# Reading the surface of MraZ, swap by swap

The surface this binder covers on MraZ, a transcriptional regulator from Gammaproteobacteria, has three parts: a helix studded with acidic and nonpolar side chains, a neighboring patch of strands, and a greasy C-terminal tail. The binder is a helical miniprotein of 94 residues.

The target sequence: MFRGVQHINLDAKGRLSVPARQRESLVEIGAGRVVVSIDTQTHCLVIYPLPEWERVERDIQGLPTLNPAVKRFQRLVLGYASDLELDGNGRVLLPAALREYARLEKRAVLVGQGNKLELWSDDLWAAECEEALTAGEAEMPAELMELKL

The starting binder: SRLIKRLRNIVERLIQKVRKNPEARGYEKELKKLEKEVQQLLKEAKEAGDDEEAIERIRERRRALYREYFDIAYRSGVISSQYLKFMRIIFANI

Computed backbone of the complex, before any changes:
């Protein structure tokens, strides 16, 4: 299970240095093999351990394809998907197309999302967090307000 | 600095709310102190440039000031306990 929010930097070549805890999990789950693709609703990247990606890929390929929105989703998510591997120092070079999609520069944020990680530009992550404040308590979905914490 | 500017704005709004409520008015002094700390942090953030140690220190301080804001908002009666719990989760690592 991937958890937490960590501010990180990409190097000048676009290498992501995965922090030690997440690196250990990626090595344990997929031997350091990952697939990086996009989220279609936000400009962030999604990082899967390879076995988890294989499950997700099968689910995506099984979706009913008569809906053009579903087909577009499949095309983009499968098309952007890149097989990558952590190097001996726990780094991975992100392809330029993925960095452009997520508007990544030096400062980024790695966010645990259970079975996967998300990678956000620092500015876009700040905007996402600011949006949570804009809605306020009155606009919180009832399901969240009833959650036992 | 986007999140620090946002914090400044919501602190200012909370000050106005507690001034108008006799039962909450006692929180104004705490909020004015918080407002000054947020203003100082915003200045430090503008001056930090590419200093990674300063940036990390600013992020840690930002998280602490957001936590303080939500605690005061709860104690002053402006937000519910459930909303406080939810915001603590969201803003724990911002």
């Amino acid at each position: 299970m991937f958890r937490g929010v960590q501010h990180i930097n990409l190097d000048a070549k676009g290498r992501l240095s995965v922090p030690a805890r997440q690196r250990e999990s990626l090595v344990e789950i997929g031997a350091g093999r990952v697939v990086v693709s996009i989220d279609t609703q936000t400009h962030c990247l999604v990082i899967y351990p390879l076995p988890e990606w294989e499950r997700v890929e099968r689910d995506i390929q099984g979706l009913p394809t008569l809906n053009p929105a579903v087909k577009r989703f499949q095309r983009l998510v499968l098309g952007y998907a890149s097989d990558l591997e952590l190097d001996g120092n726990g780094r991975v070079l992100l392809p330029a197309a993925l960095r452009e999609y997520a508007r990544l520069e030096k400062r980024a944020v790695l966010v645990g999302q259970g079975n996967k990680l998300e990678l956000w530009s620092d500015d876009l992550w700040a905007a996402e967090c600011e949006e949570a404040l804009t809605a306020g308590e009155a606009e919180m979905p009832a399901e969240l307000m009833e959650l036992k914490l | 600095s986007r999140l620090i500017k946002r914090l400044r704005n919501i602190v200012e709004r909370l000050i106005q709310k507690v001034r108008k409520n006799p039962e909450a008015r006692g929180y104004e002094k705490e909020l004015k102190k918080l407002e000054k700390e947020v203003q100082q942090l915003l200045k430090e953030a503008k001056e930090a440039g590419d200093d990674e140690e300063a940036i990390e220190r600013i992020r840690e301080r930002r998280r602490a000031l957001y936590r303080e804001y939500f605690d005061i908002a709860y104690r002053s009666g402006v937000i519910s306990s459930q909303y406080l719990k939810f915001m603590r989760i969201i803003f724990a690592n911002i």

All structures and binding effects here are computed, not measured, and may be mistaken. Each candidate makes one or two swaps in the binder and is compared with the baseline, the best design up to that point.

## 1. What do L3F+I10V do to the first helix?

Binder L3 rests against the target's A126, C129 and E130, while I10 has no lasting contact. Computed binding goes up, and the pair becomes the baseline.

F3 keeps only A126, and V10 grazes target L133. Binder R6 and Y66 gain hydrogen bonds to target E130, and I55 settles against target R107. The benefit may come from this reseating, though neither swap can claim it alone.

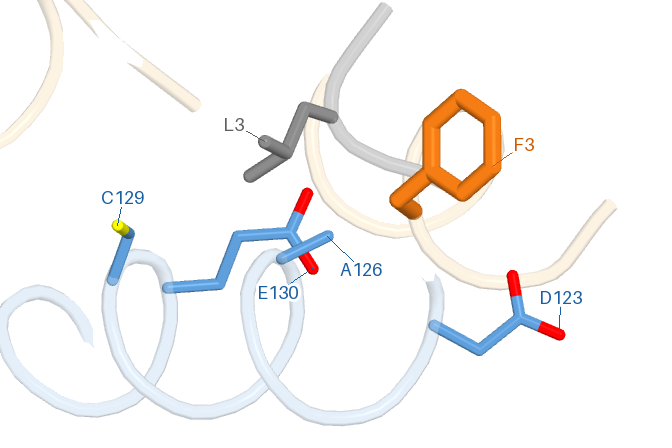
L3F near target D123, A126, C129 and E130, with the old side chain gray, the new one orange and target residues blue. These views use one predicted model apiece and draw its polar contacts as dashes; the text counts only contacts that most of the models share.

## 2. How does Q82F fare beside the target's tail?

Binder Q82 lies against target M145 and hydrogen-bonds to the backbone of M145 and L147. The swap is predicted to be very harmful.

The phenylalanine touches more of the tail, namely M140, L144, M145, L147 and L149, but a ring cannot replace those hydrogen bonds. Glutamine's amide probably pins the tail in a way that extra nonpolar contact does not.

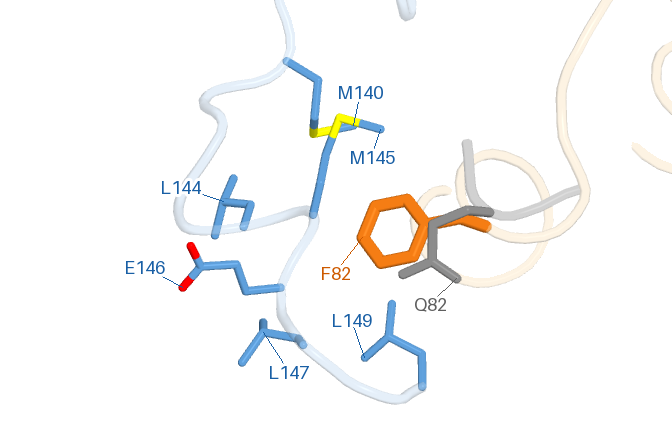
Q82F with target M140, L144, M145, E146, L147 and L149.

## 3. What happens with R2N+I55R?

Binder R2 only brushes target L124 and A127, and I55 leans on target R107. Computed binding drops sharply.

N2 makes a backbone hydrogen bond to target E130. R55 still touches R107 but brings a second positive charge to it, and binder E52 loses its salt bridge to target K106. Repulsion is a plausible cause, although the pair leaves the blame unsettled.

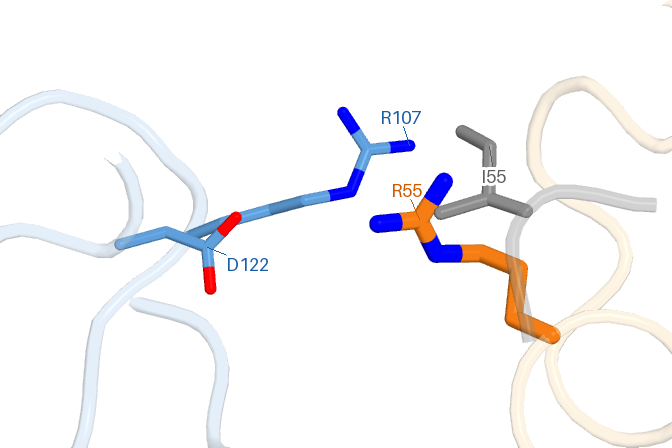
I55R with target R107 and D122.

## 4. Where do L7M+Y83L lead?

Binder L7 has no steady partner on the target, whereas Y83 spans target G136, E137 and M140. Together the swaps are predicted to be strongly harmful.

L83 reaches only E137. M7 just meets target E130, and binder R6 shifts toward target D123 and A127. Losing the broad ring looks costly, but the R6 shift could matter too.

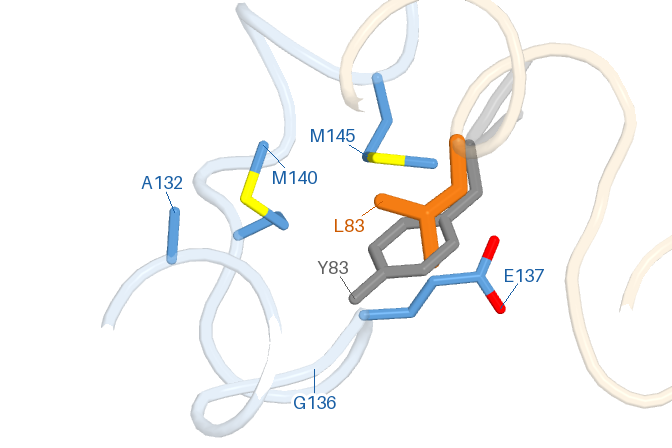
Y83L with target A132, G136, E137, M140 and M145.

## 5. What comes of Y66F+F86V?

Binder Y66 hydrogen-bonds to target E130 and lies against E130 and L133. Binder F86 covers M140, L144 and L149 in the target's tail. Computed binding goes down.

Without the hydroxyl, F66 holds only L133, and the short V86 reaches only M140. Either the missing hydrogen bond or the thinner packing could account for the decline.

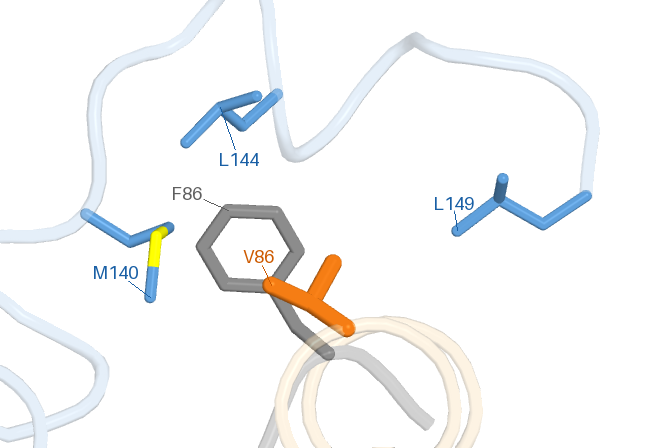
F86V with target M140, L144 and L149.

## 6. What does I55R do alone?

Binder I55 offers an uncharged surface to target R107. Replacing it is predicted to do great harm.

The candidate has no reliably modelled placement, so its contacts are unknown. Still, this swap suffices for a loss like that of candidate 3. Binder R59 already sits near R107, and another arginine probably overloads the spot with positive charge.

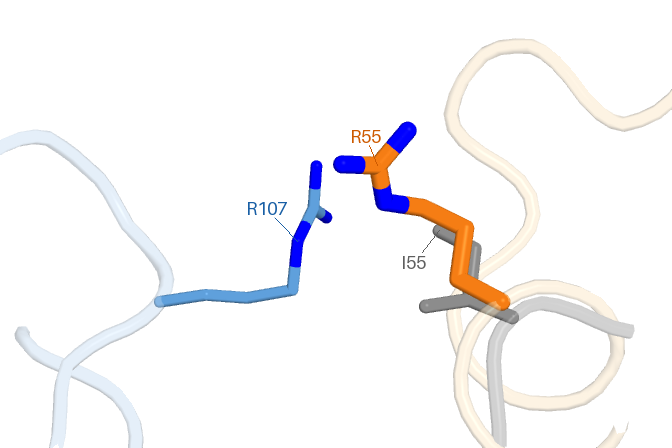
I55R near target R107, with the variant laid onto the earlier design's pose.

## 7. How do R2I+F86D play out?

Binder R2 skims target L124 and A127, while F86 nestles among target M140, L144 and L149. Computed binding falls steeply.

No trustworthy complex emerges. Aspartate would put a charge among greasy side chains, where shedding its water is expensive. That makes F86D the likelier culprit, though it is not separated from R2I.

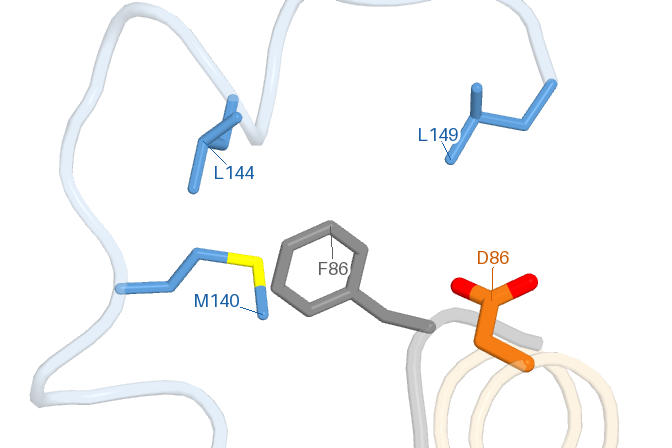
F86D with target M140, L144 and L149.

## 8. What follows from R63H+I90F?

Binder R63 makes glancing contact with target H7, and I90 sits against target C129 and A132. The prediction is that this pair is very harmful.

H63 has no stable partner, while F90 keeps both neighbors and adds target L133. Farther off, binder E52 loses target K106 and I55 loses R107. The bulky ring may nudge the binder out of register, but the histidine could also contribute.

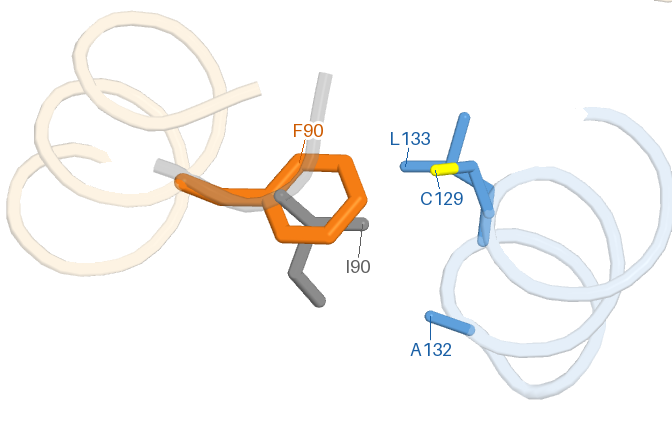
I90F with target C129, A132 and L133.

## 9. What is the effect of N93S?

Binder N93 touches target V5, and its backbone hydrogen-bonds to target H7 and W125. Computed binding goes down a long way.

The binder's position on the target becomes uncertain. Serine could in principle make the same backbone bonds, so asparagine's side chain presumably matters, perhaps by filling the space beside V5 and steadying the binder's end.

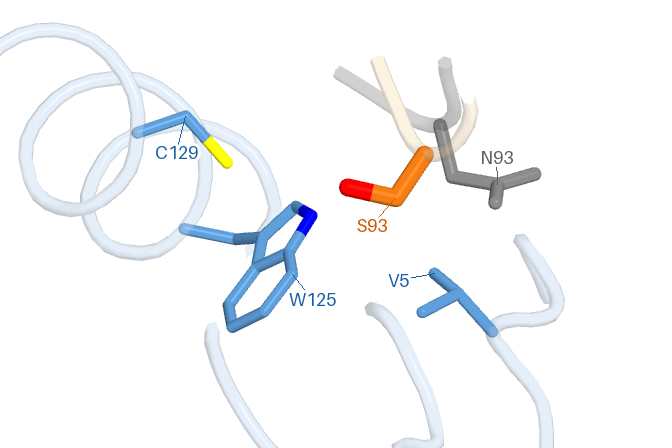
N93S with target V5, W125 and C129.

## 10. How does the target take Y66V+Y83I?

Binder Y66 engages target E130 and L133, and Y83 lies across target G136, E137 and M140. Exchanging both is predicted to be severely harmful.

There is no dependable structure to inspect. Valine and isoleucine lack tyrosine's reach and hydroxyl, and they branch close to the backbone, so two sites may weaken at once. Their separate shares are unknown.

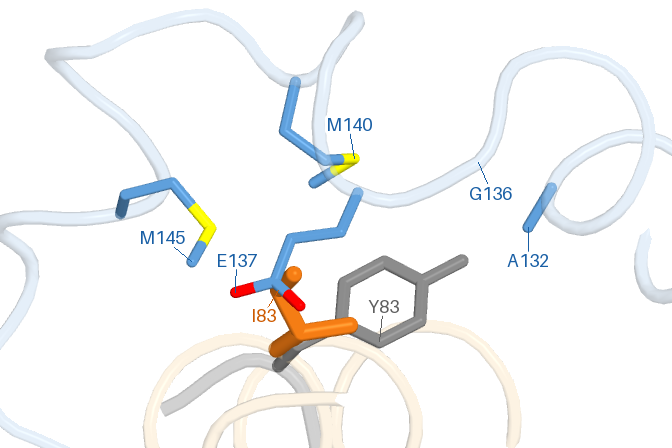
Y83I near target A132, G136, E137, M140 and M145, with the variant laid onto the earlier design's pose.

## 11. What does I90V change?

Binder I90 meets target C129 and A132, and valine is one carbon smaller. Computed binding declines substantially.

V90 keeps C129 but lets go of A132, and binder R59 loses its salt bridge to target D122. Together with candidate 8, this suggests a site closely fitted to isoleucine, although only the smaller replacement is tested alone.

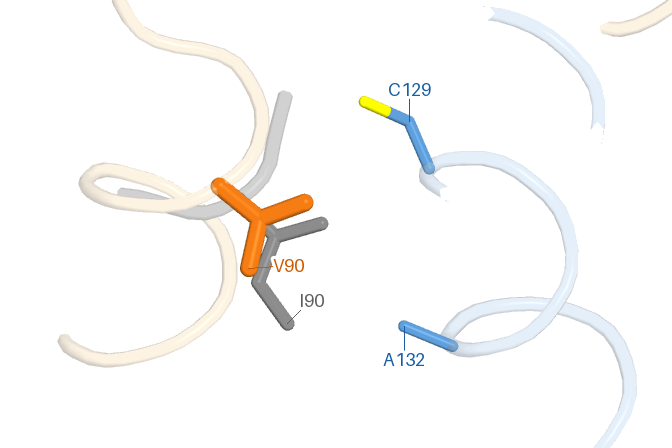
I90V with target C129 and A132.

## 12. What becomes of F3Y+I79V?

Binder F3 rests on target A126, and loop residue I79 only just reaches target E137. These swaps are predicted to be highly harmful.

The modelling yields no convincing arrangement, and the old contacts are too slight to explain why. An added hydroxyl or a trimmed loop residue might disturb the binder's own packing.

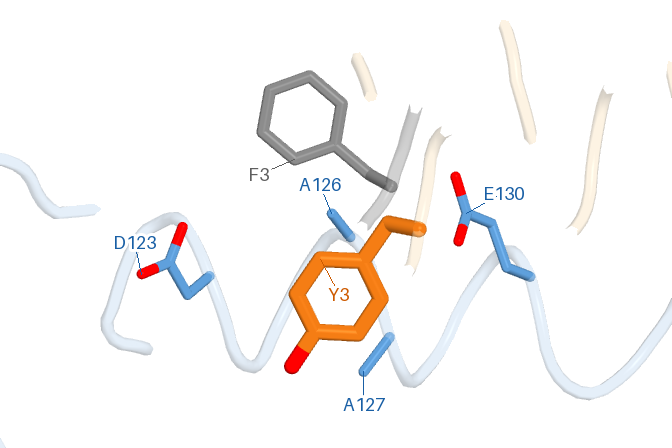
F3Y with target D123, A126, A127 and E130.

## 13. What does R2N do by itself?

Binder R2 sits at the fringe, lightly touching target L124 and A127. The swap is predicted to be harmless, but with no clear gain the baseline stays.

N2 grazes target E130, and binder R6 picks up a hydrogen bond to target T134. Position 2 seems to carry little load, which points further toward I55R as the trouble in candidate 3.

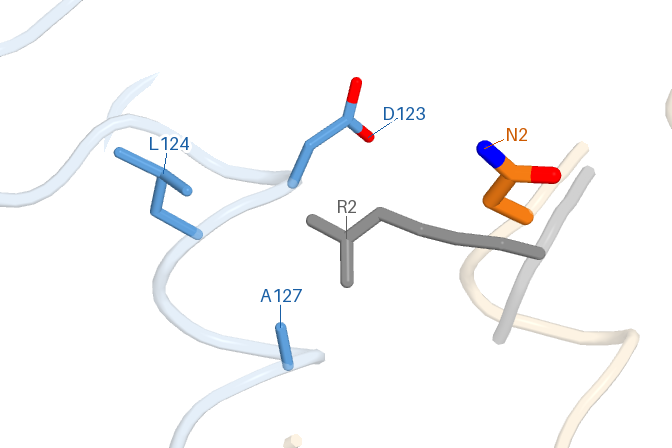
R2N with target D123, L124 and A127.

## 14. How does Y83L fare without a partner?

The ring of binder Y83 covers target G136, E137 and M140. With leucine there, computed binding plunges.

No binding mode is predicted with confidence. This swap alone could explain the loss in candidate 4. Glycine leaves the target's backbone exposed, and a flat ring likely covers it better than the branched leucine or isoleucine tried here.

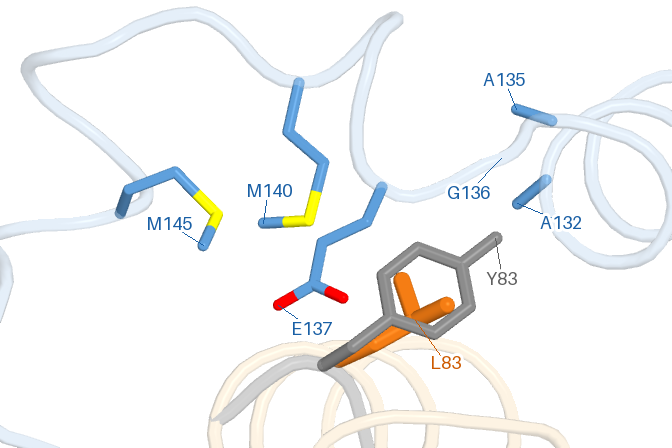
Y83L with target A132, A135, G136, E137, M140 and M145.

## 15. What does I94V do at the binder's end?

Binder I94, the terminal residue, tucks against target A126, C129 and E130. Shortening it is predicted to be harmful.

V94 makes a backbone hydrogen bond to target H7 but gives up all three packing contacts. As at position 90, isoleucine's extra carbon appears to help it reach the target helix.

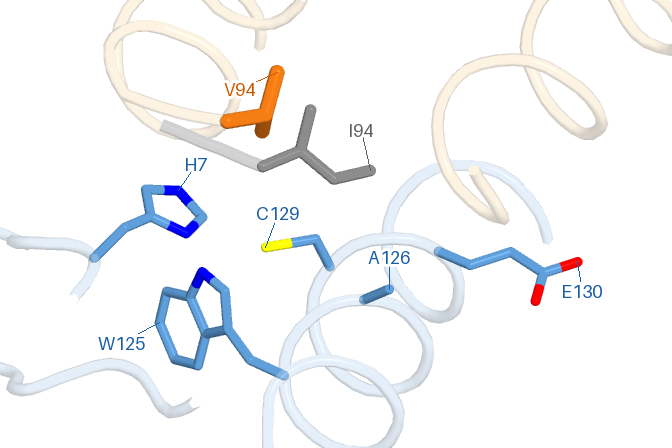
I94V with target H7, W125, A126, C129 and E130.

## 16. What results from S80N+I89M?

Binder S80 hydrogen-bonds to target E137 through both backbone and side chain, and I89 touches target L149. Computed binding goes down markedly.

This candidate cannot be placed reliably. The longer asparagine may spoil serine's compact grip on the glutamate, or flexible methionine may support the tail less well. The pair cannot tell us which.

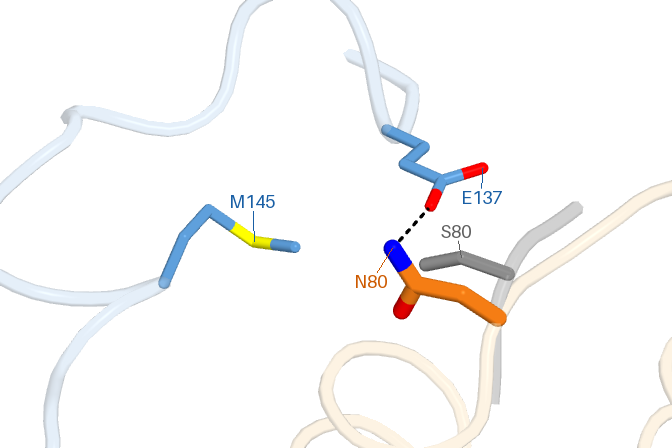
S80N with target E137 and M145.

## 17. What does L7M do on its own?

Binder L7 makes no consistent contact with the target. The swap is predicted to be very helpful, and it joins the baseline.

M7 itself only brushes target E130. Its neighbor R6, however, gives up packing against E130 and L133, gaining a salt bridge to target D123, a hydrogen bond to that residue's backbone and contact with A127. Methionine probably acts indirectly, by changing how the first helix sits. The same shift appears in candidate 4, where Y83L apparently masks the benefit.

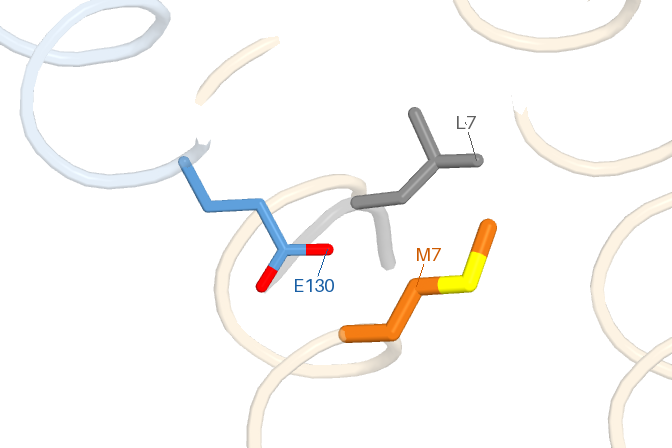
L7M near target E130, with the old binder laid onto the new pose.

## 18. How do E52D+I55R behave together?

Binder E52 hydrogen-bonds to target N9 and pairs with K106, while I55 lies against target R107. Computed binding ends up far lower.

D52 keeps both interactions and adds a salt bridge to R107, but R55 again sets like charges side by side, and binder R6 loses target D123. Whatever the aspartate contributes, it does not offset the arginine's likely repulsion.

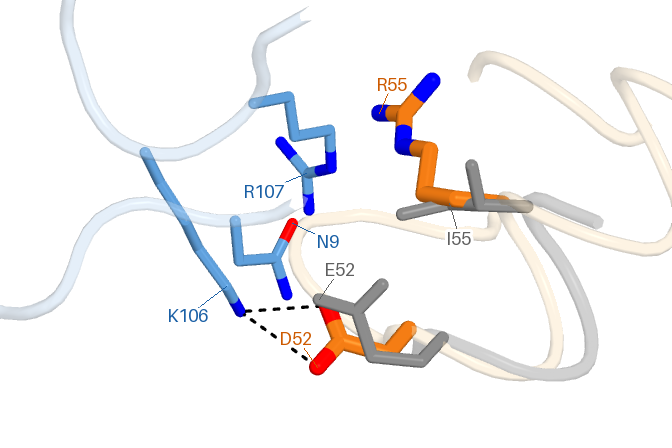
E52D+I55R with target N9, K106 and R107.

## What MraZ wants from a binder

The best design overall is candidate 17, carrying L3F+L7M+I10V. Its complex is confidently modelled, and its predicted binding is far better than at the start.

Its sequence: SRFIKRMRNVVERLIQKVRKNPEARGYEKELKKLEKEVQQLLKEAKEAGDDEEAIERIRERRRALYREYFDIAYRSGVISSQYLKFMRIIFANI

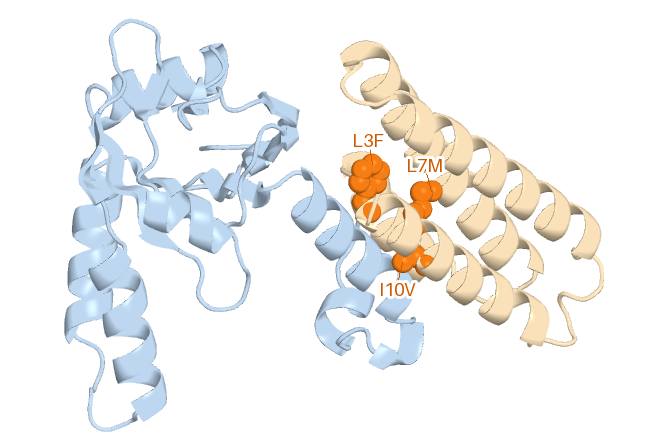
The whole final complex, with the target pale blue, the binder pale orange and side chains that differ from the start as orange spheres.

Along the target helix, the predictions favor close nonpolar packing. Binder I90 and I94 flank target C129, and neither does well as valine. Binder Y66, F70, M87 and F91 gather around target L133, with Y66 also bonding to E130. On the binder's first helix, methionine is favored at position 7, probably because it lets R6 bridge target D123 and E130.

At the tail and the loop leading into it, the predictions favor aromatic rings at binder positions 83 and 86, and glutamine at 82 to bond to the target's backbone. Binder S80 grips target E137, though it is never changed alone. By the strands, they favor asparagine at 93, an uncharged side chain at 55, and acidic residues facing target K106 and R107.

They argue against adding positive charge beside R107, placing an acid in the greasy tail, shrinking well-fitted side chains, and trading backbone hydrogen bonds for more nonpolar contact. The predicted gains all come from the binder's first helix, where modest swaps appear to improve how neighboring residues meet the target.